Substitutions in an antibody Fv against a Chlamydiota IPExxxVDY family protein

The target was an IPExxxVDY family protein from Chlamydiota, or possibly one domain of it: MDTIYTIVLFGEAERGEFRTAYLCQGLEDLDKYLGNPPYQSKGLYCAVQALLFKRRLIYFRVSEEGFSINDYLIGLKMLEQQTFIPNLDAIYMPGIGNQEVLDAVQPICKFYHSILLTNEADFYDYLYYK

The starting binder was this antibody Fv: VH: EVQLVQSGAEVKKPGASVKVSCKASGYTFTSYDIHWVRQAPGQGLEWIGYIILKIDDPTYARKFQGRVTMTADTSTSTVYMELSSLRSEDTAVYYCARNLSIRNPAPGYWGQGTLVTVSS VL: DVQVTQSPSSLSASVGDRVTITCRSSQSFEEFILGNSFSWYLHKPGKAPQLLIYEISKRASGVPDRFSGSGSGTDFTLTISSLQPEDFATYYCQQSFQGRATFGQGTKVEIK

Computed backbone of the complex, before any changes:
Amino acid sequence: MDTIYTIVLFGEAERGEFRTAYLCQGLEDLDKYLGNPPYQSKGLYCAVQALLFKRRLIYFRVSEEGFSINDYLIGLKMLEQQTFIPNLDAIYMPGIGNQEVLDAVQPICKFYHSILLTNEADFYDYLYYK
Amino acid sequence: EVQLVQSGAEVKKPGASVKVSCKASGYTFTSYDIHWVRQAPGQGLEWIGYIILKIDDPTYARKFQGRVTMTADTSTSTVYMELSSLRSEDTAVYYCARNLSIRNPAPGYWGQGTLVTVSS
Amino acid sequence: DVQVTQSPSSLSASVGDRVTITCRSSQSFEEFILGNSFSWYLHKPGKAPQLLIYEISKRASGVPDRFSGSGSGTDFTLTISSLQPEDFATYYCQQSFQGRATFGQGTKVEIK
């Protein structure tokens, strides 16, 4: 029985609600919920790759990748406040460098035994070697 | 002991504003969220919104967007809910409530309620 | 916004009766597992609401064993196994979704 690895990805989208997490199990879910990648965003491009590598994806829509700090803090609060996800392998926040967000995510990664990824190179390295 | 003590009853005319206070004690004020819920006569409970005190970030029910403002004063451990452009249908008991625990978002500890009456 | 439909709107029962109240959400709990929670409240006139059940089935502190919650997907149930005199009240279900809360319309449980 294969283990399904779960990724939470914080990113921009064309459609959907801000500050909302979407469970995506296949490429059709990205189109259904989130639409096309906004200009210069990385989230949905990386989401496609996560799904092609057979990951279970939870996509949390933020208004501006790397910069809409309260969106990130709220999403991390939602991760603290739920216990239904059986495992969480990685949290990917492309472009985040804000110290308040980085401090907030550390205990969450410790709780879930997950890794934090903040750039595309580390994200693809994770996908290839896991 | 967690306690939420609200300001007293108010009587207002249509078109005015009301500001209800909710003073918290018995816990670390900024670690929890405060919800506001009302009940009009003969009606059920209606959520107005909440404020995440740790980041000072309010969220309002769509029905109240544009008419409600939630603020907090950390030095007095007090949350405020201000409702503007009052109408007679805003007559209700207004409650503040704190989430049950850090990990549980459900309103778990409630204030005593504040009656707001809007009449001409 | 999430809509939650509660039934029945009222019921009459006697002390000792088993009572079941149901709520249906417009949104499946399993599709949006992050930021979803489901609770039940008791409310009596002149008093603040009282949390009975949180996280679908967990009793709040001090809530008697006769109260139980269950459910999945869109359908949730509160059961009172043996009504007591103090249980005659209005009951509300409540769903939290992405920080927002929605209450059902309420079920008034009256003495028969």

Heavy- and light-chain residues carry the prefixes H: and L:, and target residues have none. Numbering runs sequentially along each chain. All structures and binding outcomes were computed, not measured.

Let us begin with the site. Along a helical stretch of the target, H:I52 lay against I74 and K77, and H:I55 against N70, L73 and I74. H:D33 formed a salt bridge with K77, and H:D57 another with R19, while CDR-H3 met E80 and Q81. In the light chain, L:L34 nestled among A21, I58, M78, L79 and Q82, its CDR-L1 neighbours covered Y22, F84 and I85, and L:Q98 rested on T20 and M78. Each design was compared with its parent, the best design up to that point.

Design 1. H:D33Q + L:Q98L produced a large predicted loss. In the parent, the CDR-H1 aspartate paired with K77 and the CDR-L3 glutamine lay against T20 and M78. The variant could not be placed reliably, so its contacts were unknown. Removing the charge opposite K77 was a plausible cause, but the leucine may also have contributed.

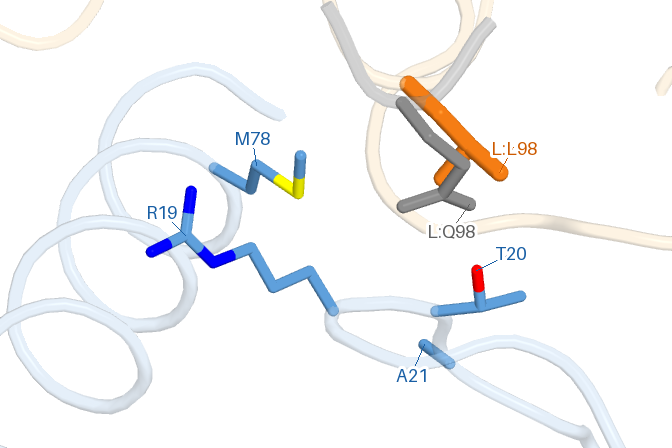
L:Q98L beside R19, T20, A21 and M78, with the old side chain gray, the new one orange and target residues blue. These views use one predicted model apiece and draw its polar contacts as dashes; the description keeps to bonds found in a majority of the models.

Design 2. With H:I55Q + L:L34K, predicted binding was greatly reduced. Both original side chains had covered largely nonpolar surface, one around L73 and I74, the other around I58, M78 and L79. No dependable complex emerged. Burying an amide or a charge without a partner is costly, which could explain harm at either position.

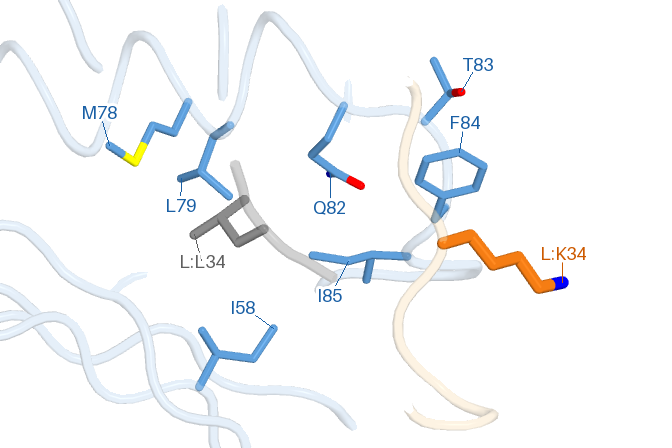
L:L34K, superimposed on the parent's pose, near I58, M78, L79 and Q82.

Design 3. The calculation disfavored H:D57H + H:N99W. The CDR-H2 aspartate had paired with R19 and hydrogen-bonded to N70, whereas the CDR-H3 asparagine only grazed Q81. The new binding geometry was uncertain. Histidine lacks the negative charge that suited R19, and tryptophan may have crowded its loop, but the two effects could not be separated.

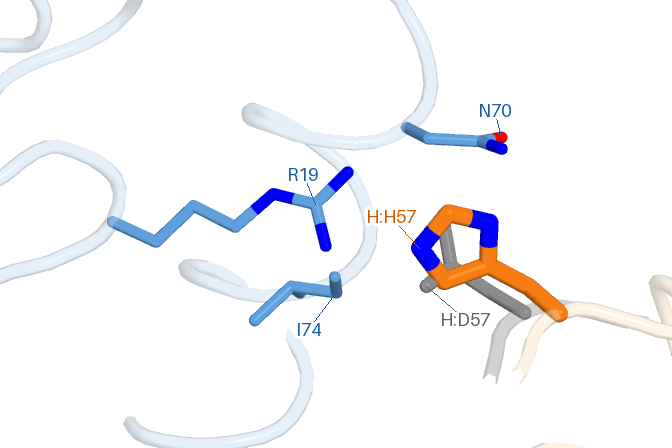
H:D57H, overlaid on the parent's pose, with R19, N70 and I74.

Design 4. L:Q98N gave a predicted gain. Glutamine had leaned on T20 and M78, whereas asparagine hydrogen-bonded to T20. The amide group was the same, one methylene closer to the backbone, so the shorter reach probably suited this strand of the target better. This design became the parent.

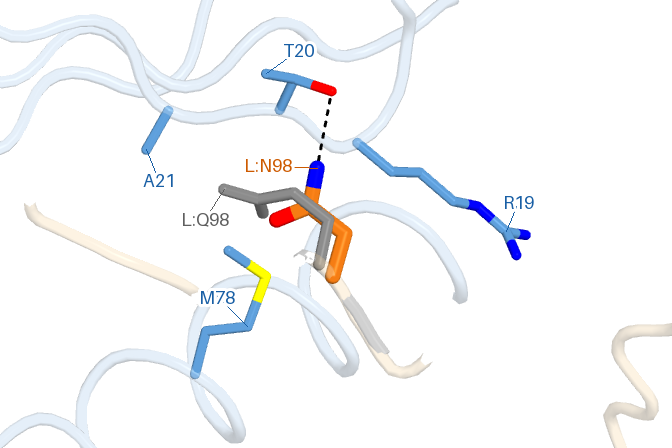
L:Q98N with R19, T20, A21 and M78.

Design 5. After H:P105T + L:I56T, the modelled interface deteriorated. Proline in CDR-H3 had sat against Q81, while threonine only brushed K77 and Q81. Neither residue at L:56, in CDR-L2, made a consistent contact. A hydrogen bond from H:D57 to N70 and a salt bridge from L:E31 to K32 appeared but did not compensate. Proline's packing or rigidity may have mattered, although that substitution was not tested alone.

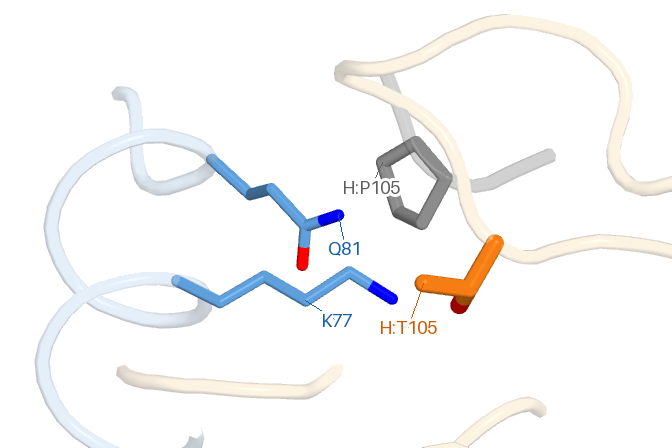
H:P105T next to K77 and Q81.

Design 6. H:I102K + L:N98Q was expected to reduce affinity. Lysine at H:102 kept the backbone hydrogen bond to Q81. The restored glutamine exchanged the T20 hydrogen bond for packing against T20 and M78 and a bond to the A21 backbone, while L:F32 lost contact with T20. Undoing the previous gain was a likely contributor, leaving the lysine's share unknown.

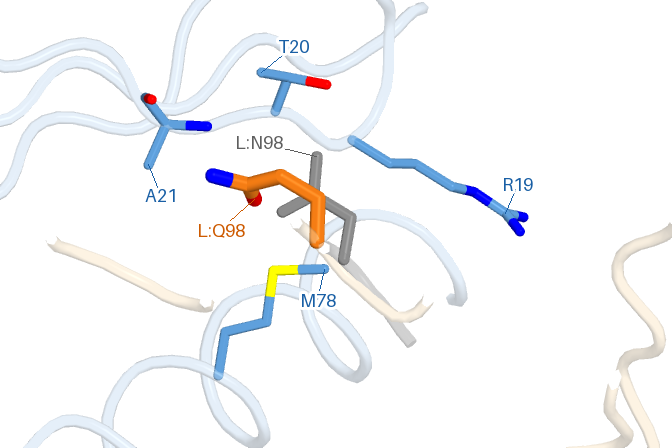
L:N98Q alongside R19, T20, A21 and M78.

Design 7. H:I55L + H:R103A was strongly disfavored by the calculation. The isoleucine had contacted N70 and I74, and the CDR-H3 arginine had lain along E80 and F111 while hydrogen-bonding to the E80 backbone. The variant had no trustworthy placement. Alanine could supply neither arginine's reach nor its polar group, and leucine's different branching may also have fitted the helix poorly.

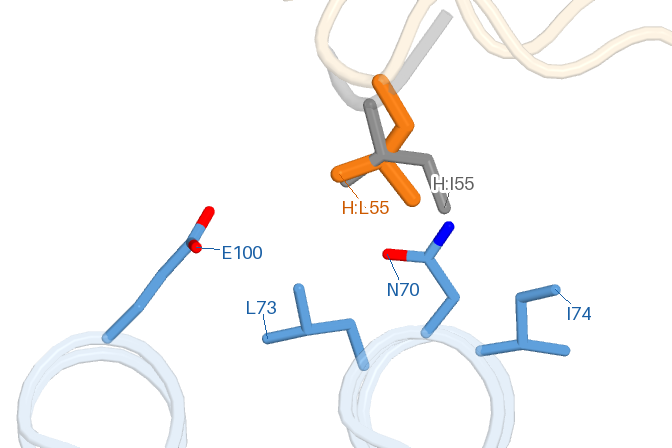
H:I55L, laid over the parent's pose, near N70, L73, I74 and E100.

Design 8. H:N99Q left predicted binding essentially unchanged. Asparagine had skimmed Q81, and the longer glutamine made only glancing contact with K77 and Q81. The extra length apparently found no useful partner, and the parent was kept.

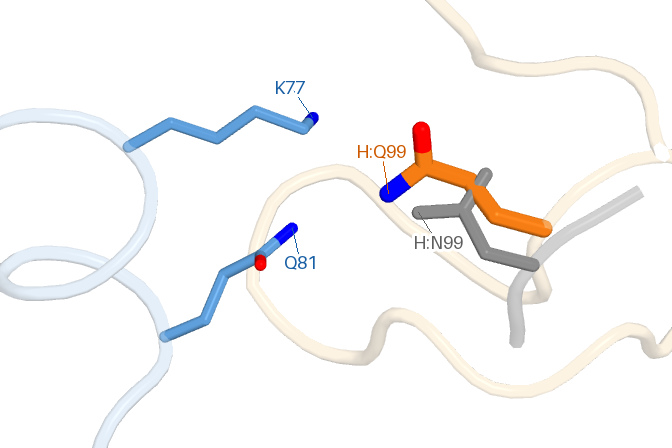
H:N99Q beside K77 and Q81.

Design 9. The calculation was indifferent to L:K58N. This CDR-L2 position had no stable contact with the target before or after, which probably explained why its charge was dispensable. The substitution was not carried forward.

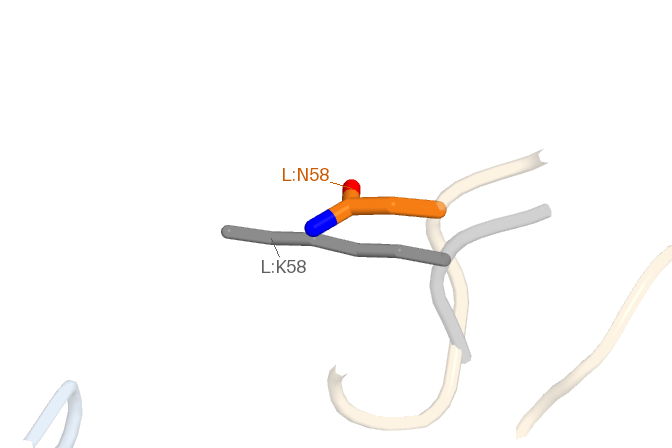
L:K58N, with no target residue close enough to be drawn.

Design 10. A large predicted loss followed H:I55N + L:L34F. Asparagine gave up isoleucine's packing against I74 and only grazed N70 and L73. Phenylalanine kept leucine's contacts with A21, I58 and L79, left Q82, and reached V8, F60, G75 and M78. A backbone hydrogen bond also formed between L:G35 and M78. Notice that broader contact did not mean a better design. Lost nonpolar cover at H:55, strain from the larger ring, or both could have outweighed it.

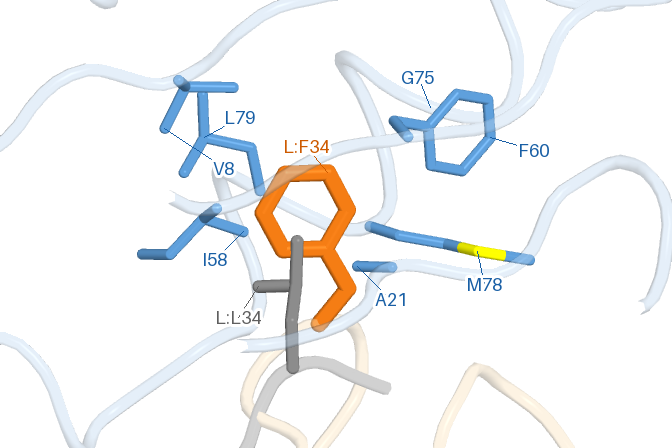
L:L34F among V8, A21, I58, F60, G75, M78 and L79.

Design 11. With H:I52F + H:I102P, predicted binding improved. Phenylalanine met I74 and K77, as isoleucine had, perhaps offering their hydrocarbon portions a broader face. Proline preserved the backbone hydrogen bond to Q81 and may have stiffened CDR-H3. Elsewhere, the framework residue H:R62 gained a salt bridge with E17, and L:N98 settled against T20. This comparison alone could not divide the credit, and both substitutions passed into the new parent.

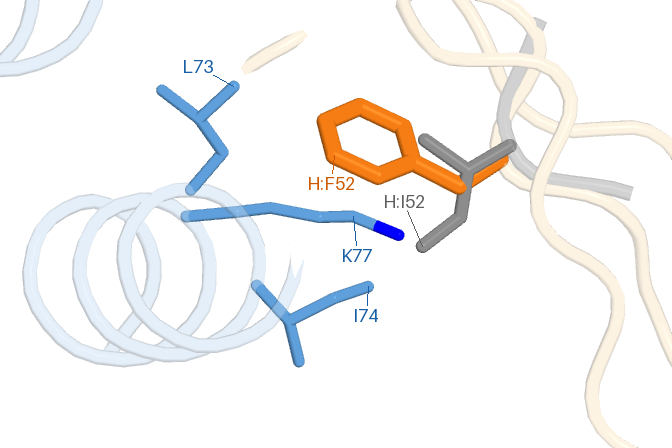
H:I52F with L73, I74 and K77.

Design 12. H:S31K + H:N104S brought neither a predicted gain nor a loss. These positions, in CDR-H1 and CDR-H3, did not consistently touch the target in either form. H:Y50 acquired a hydrogen bond to K77 without evident benefit, and the parent stayed.

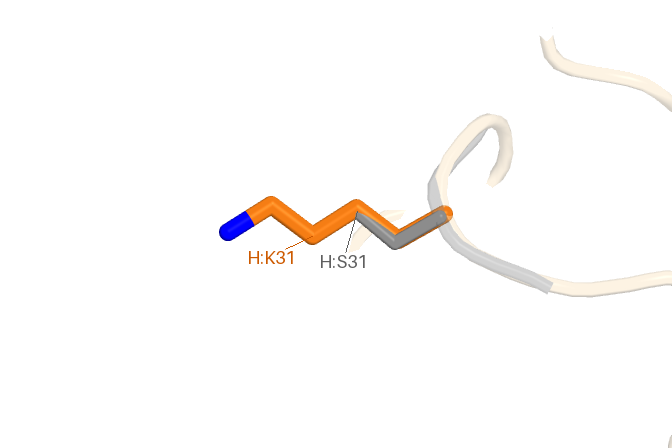
H:S31K, with no target residue near enough to show.

Design 13. Predicted binding was about the same after L:F32M + L:F38L. Methionine lost the contact that the ring had made with Y22, and L:38 had no regular partner either way. L:N98 traded its T20 hydrogen bond for one to the A21 backbone and contact with M78, while L:L34 left Q82. The Y22 contact therefore seemed dispensable, or was offset by these shifts. Neither substitution was kept.

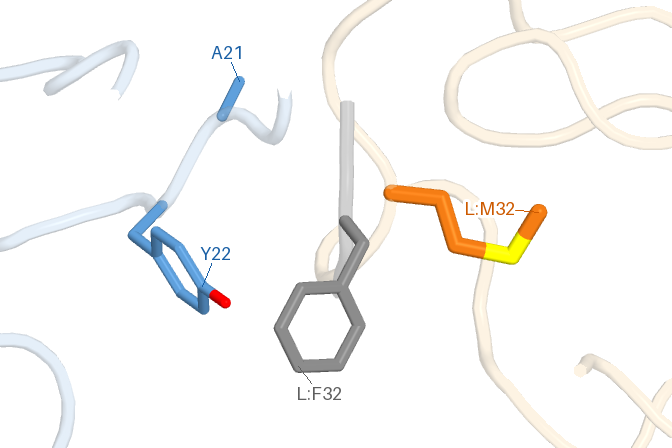
L:F32M near A21 and Y22.

Design 14. The reversion H:F52I reduced predicted binding. Isoleucine still met I74 and K77, but H:I55 lost L73, L:I33 lost I58, and the salt bridge between H:R62 and E17 disappeared. New CDR-L2 contacts with T83 and F84 did not make up the difference. Because H:P102 remained, this design isolated the benefit of phenylalanine, which may have helped seat the wider interface.

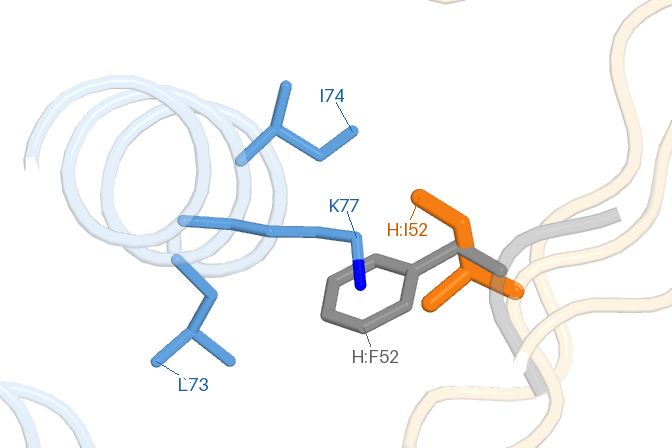
H:F52I beside L73, I74 and K77.

Design 15. The modelled interface deteriorated sharply with H:F52E + L:F29L. Glutamate formed a salt bridge with K77 but no longer covered I74. Leucine in CDR-L1 rested against F84, which the original ring had only skimmed in the parent. The likelier explanation was that a charge pair poorly replaced nonpolar packing at H:52, though the light-chain substitution could not be excluded.

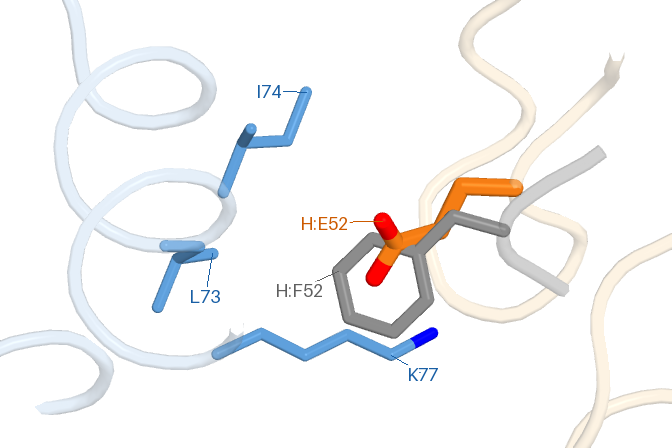
H:F52E alongside L73, I74 and K77.

Design 16. H:F52Y + L:I33M was expected to leave affinity much as it was. Tyrosine retained the contacts with I74 and K77, consistent with a preference for an aromatic ring. Methionine kept I58 and reached L23 in place of I85, while the L:N98 hydrogen bond moved from T20 to the A21 backbone. The parent was retained.

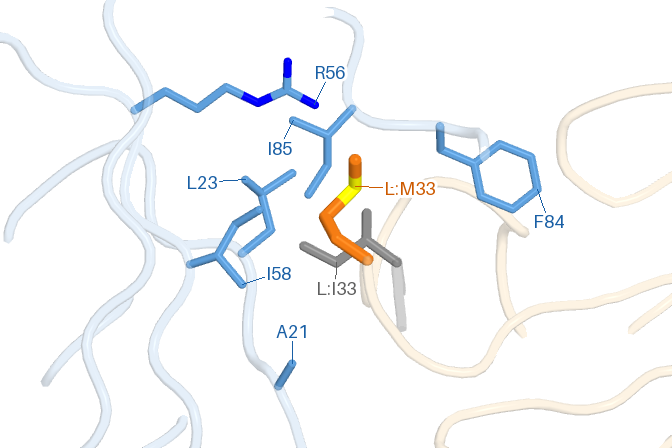
L:I33M with A21, L23, R56, I58, F84 and I85.

The best overall was design 11, which carried H:I52F + H:I102P + L:Q98N and showed a large predicted gain over the start, with a confidently modelled interface. Its sequence was: VH: EVQLVQSGAEVKKPGASVKVSCKASGYTFTSYDIHWVRQAPGQGLEWIGYIFLKIDDPTYARKFQGRVTMTADTSTSTVYMELSSLRSEDTAVYYCARNLSPRNPAPGYWGQGTLVTVSS VL: DVQVTQSPSSLSASVGDRVTITCRSSQSFEEFILGNSFSWYLHKPGKAPQLLIYEISKRASGVPDRFSGSGSGTDFTLTISSLQPEDFATYYCQQSFNGRATFGQGTKVEIK

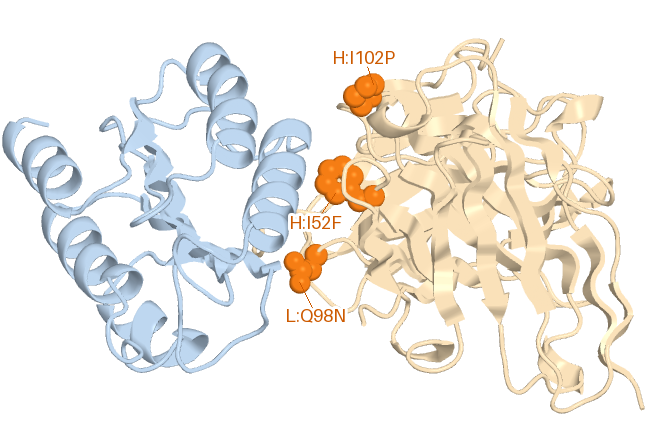
The final complex, with the target pale blue, the binder pale orange and side chains that differ from the start as orange spheres.

So what did this target want from a binder? The predictions most clearly favored an aromatic ring at H:52, against I74 and K77, and asparagine over glutamine at L:98, beside T20 and A21. Single substitutions supported both preferences.

They also favored keeping isoleucine at H:55 against the helix, and leucine at L:34 among A21, M78 and L79. Around these nonpolar contacts, the preferred design had aspartates at H:33 and H:57 facing K77 and R19, arginines at H:62 and H:103 facing E17 and E80, and proline at H:105 against Q81. That evidence was less direct, coming from paired substitutions or, for H:62, from the structure alone. H:102 bonded to Q81 through its backbone with every side chain tried, and L:32 and L:33 accepted methionine in the pairs tested.

The predictions argued against designs that put polar or charged groups at H:52, H:55 or L:34, or that removed the charged side chains at H:33, H:57 or H:103. An added salt bridge or a wider spread of contacts was not enough to secure a predicted gain.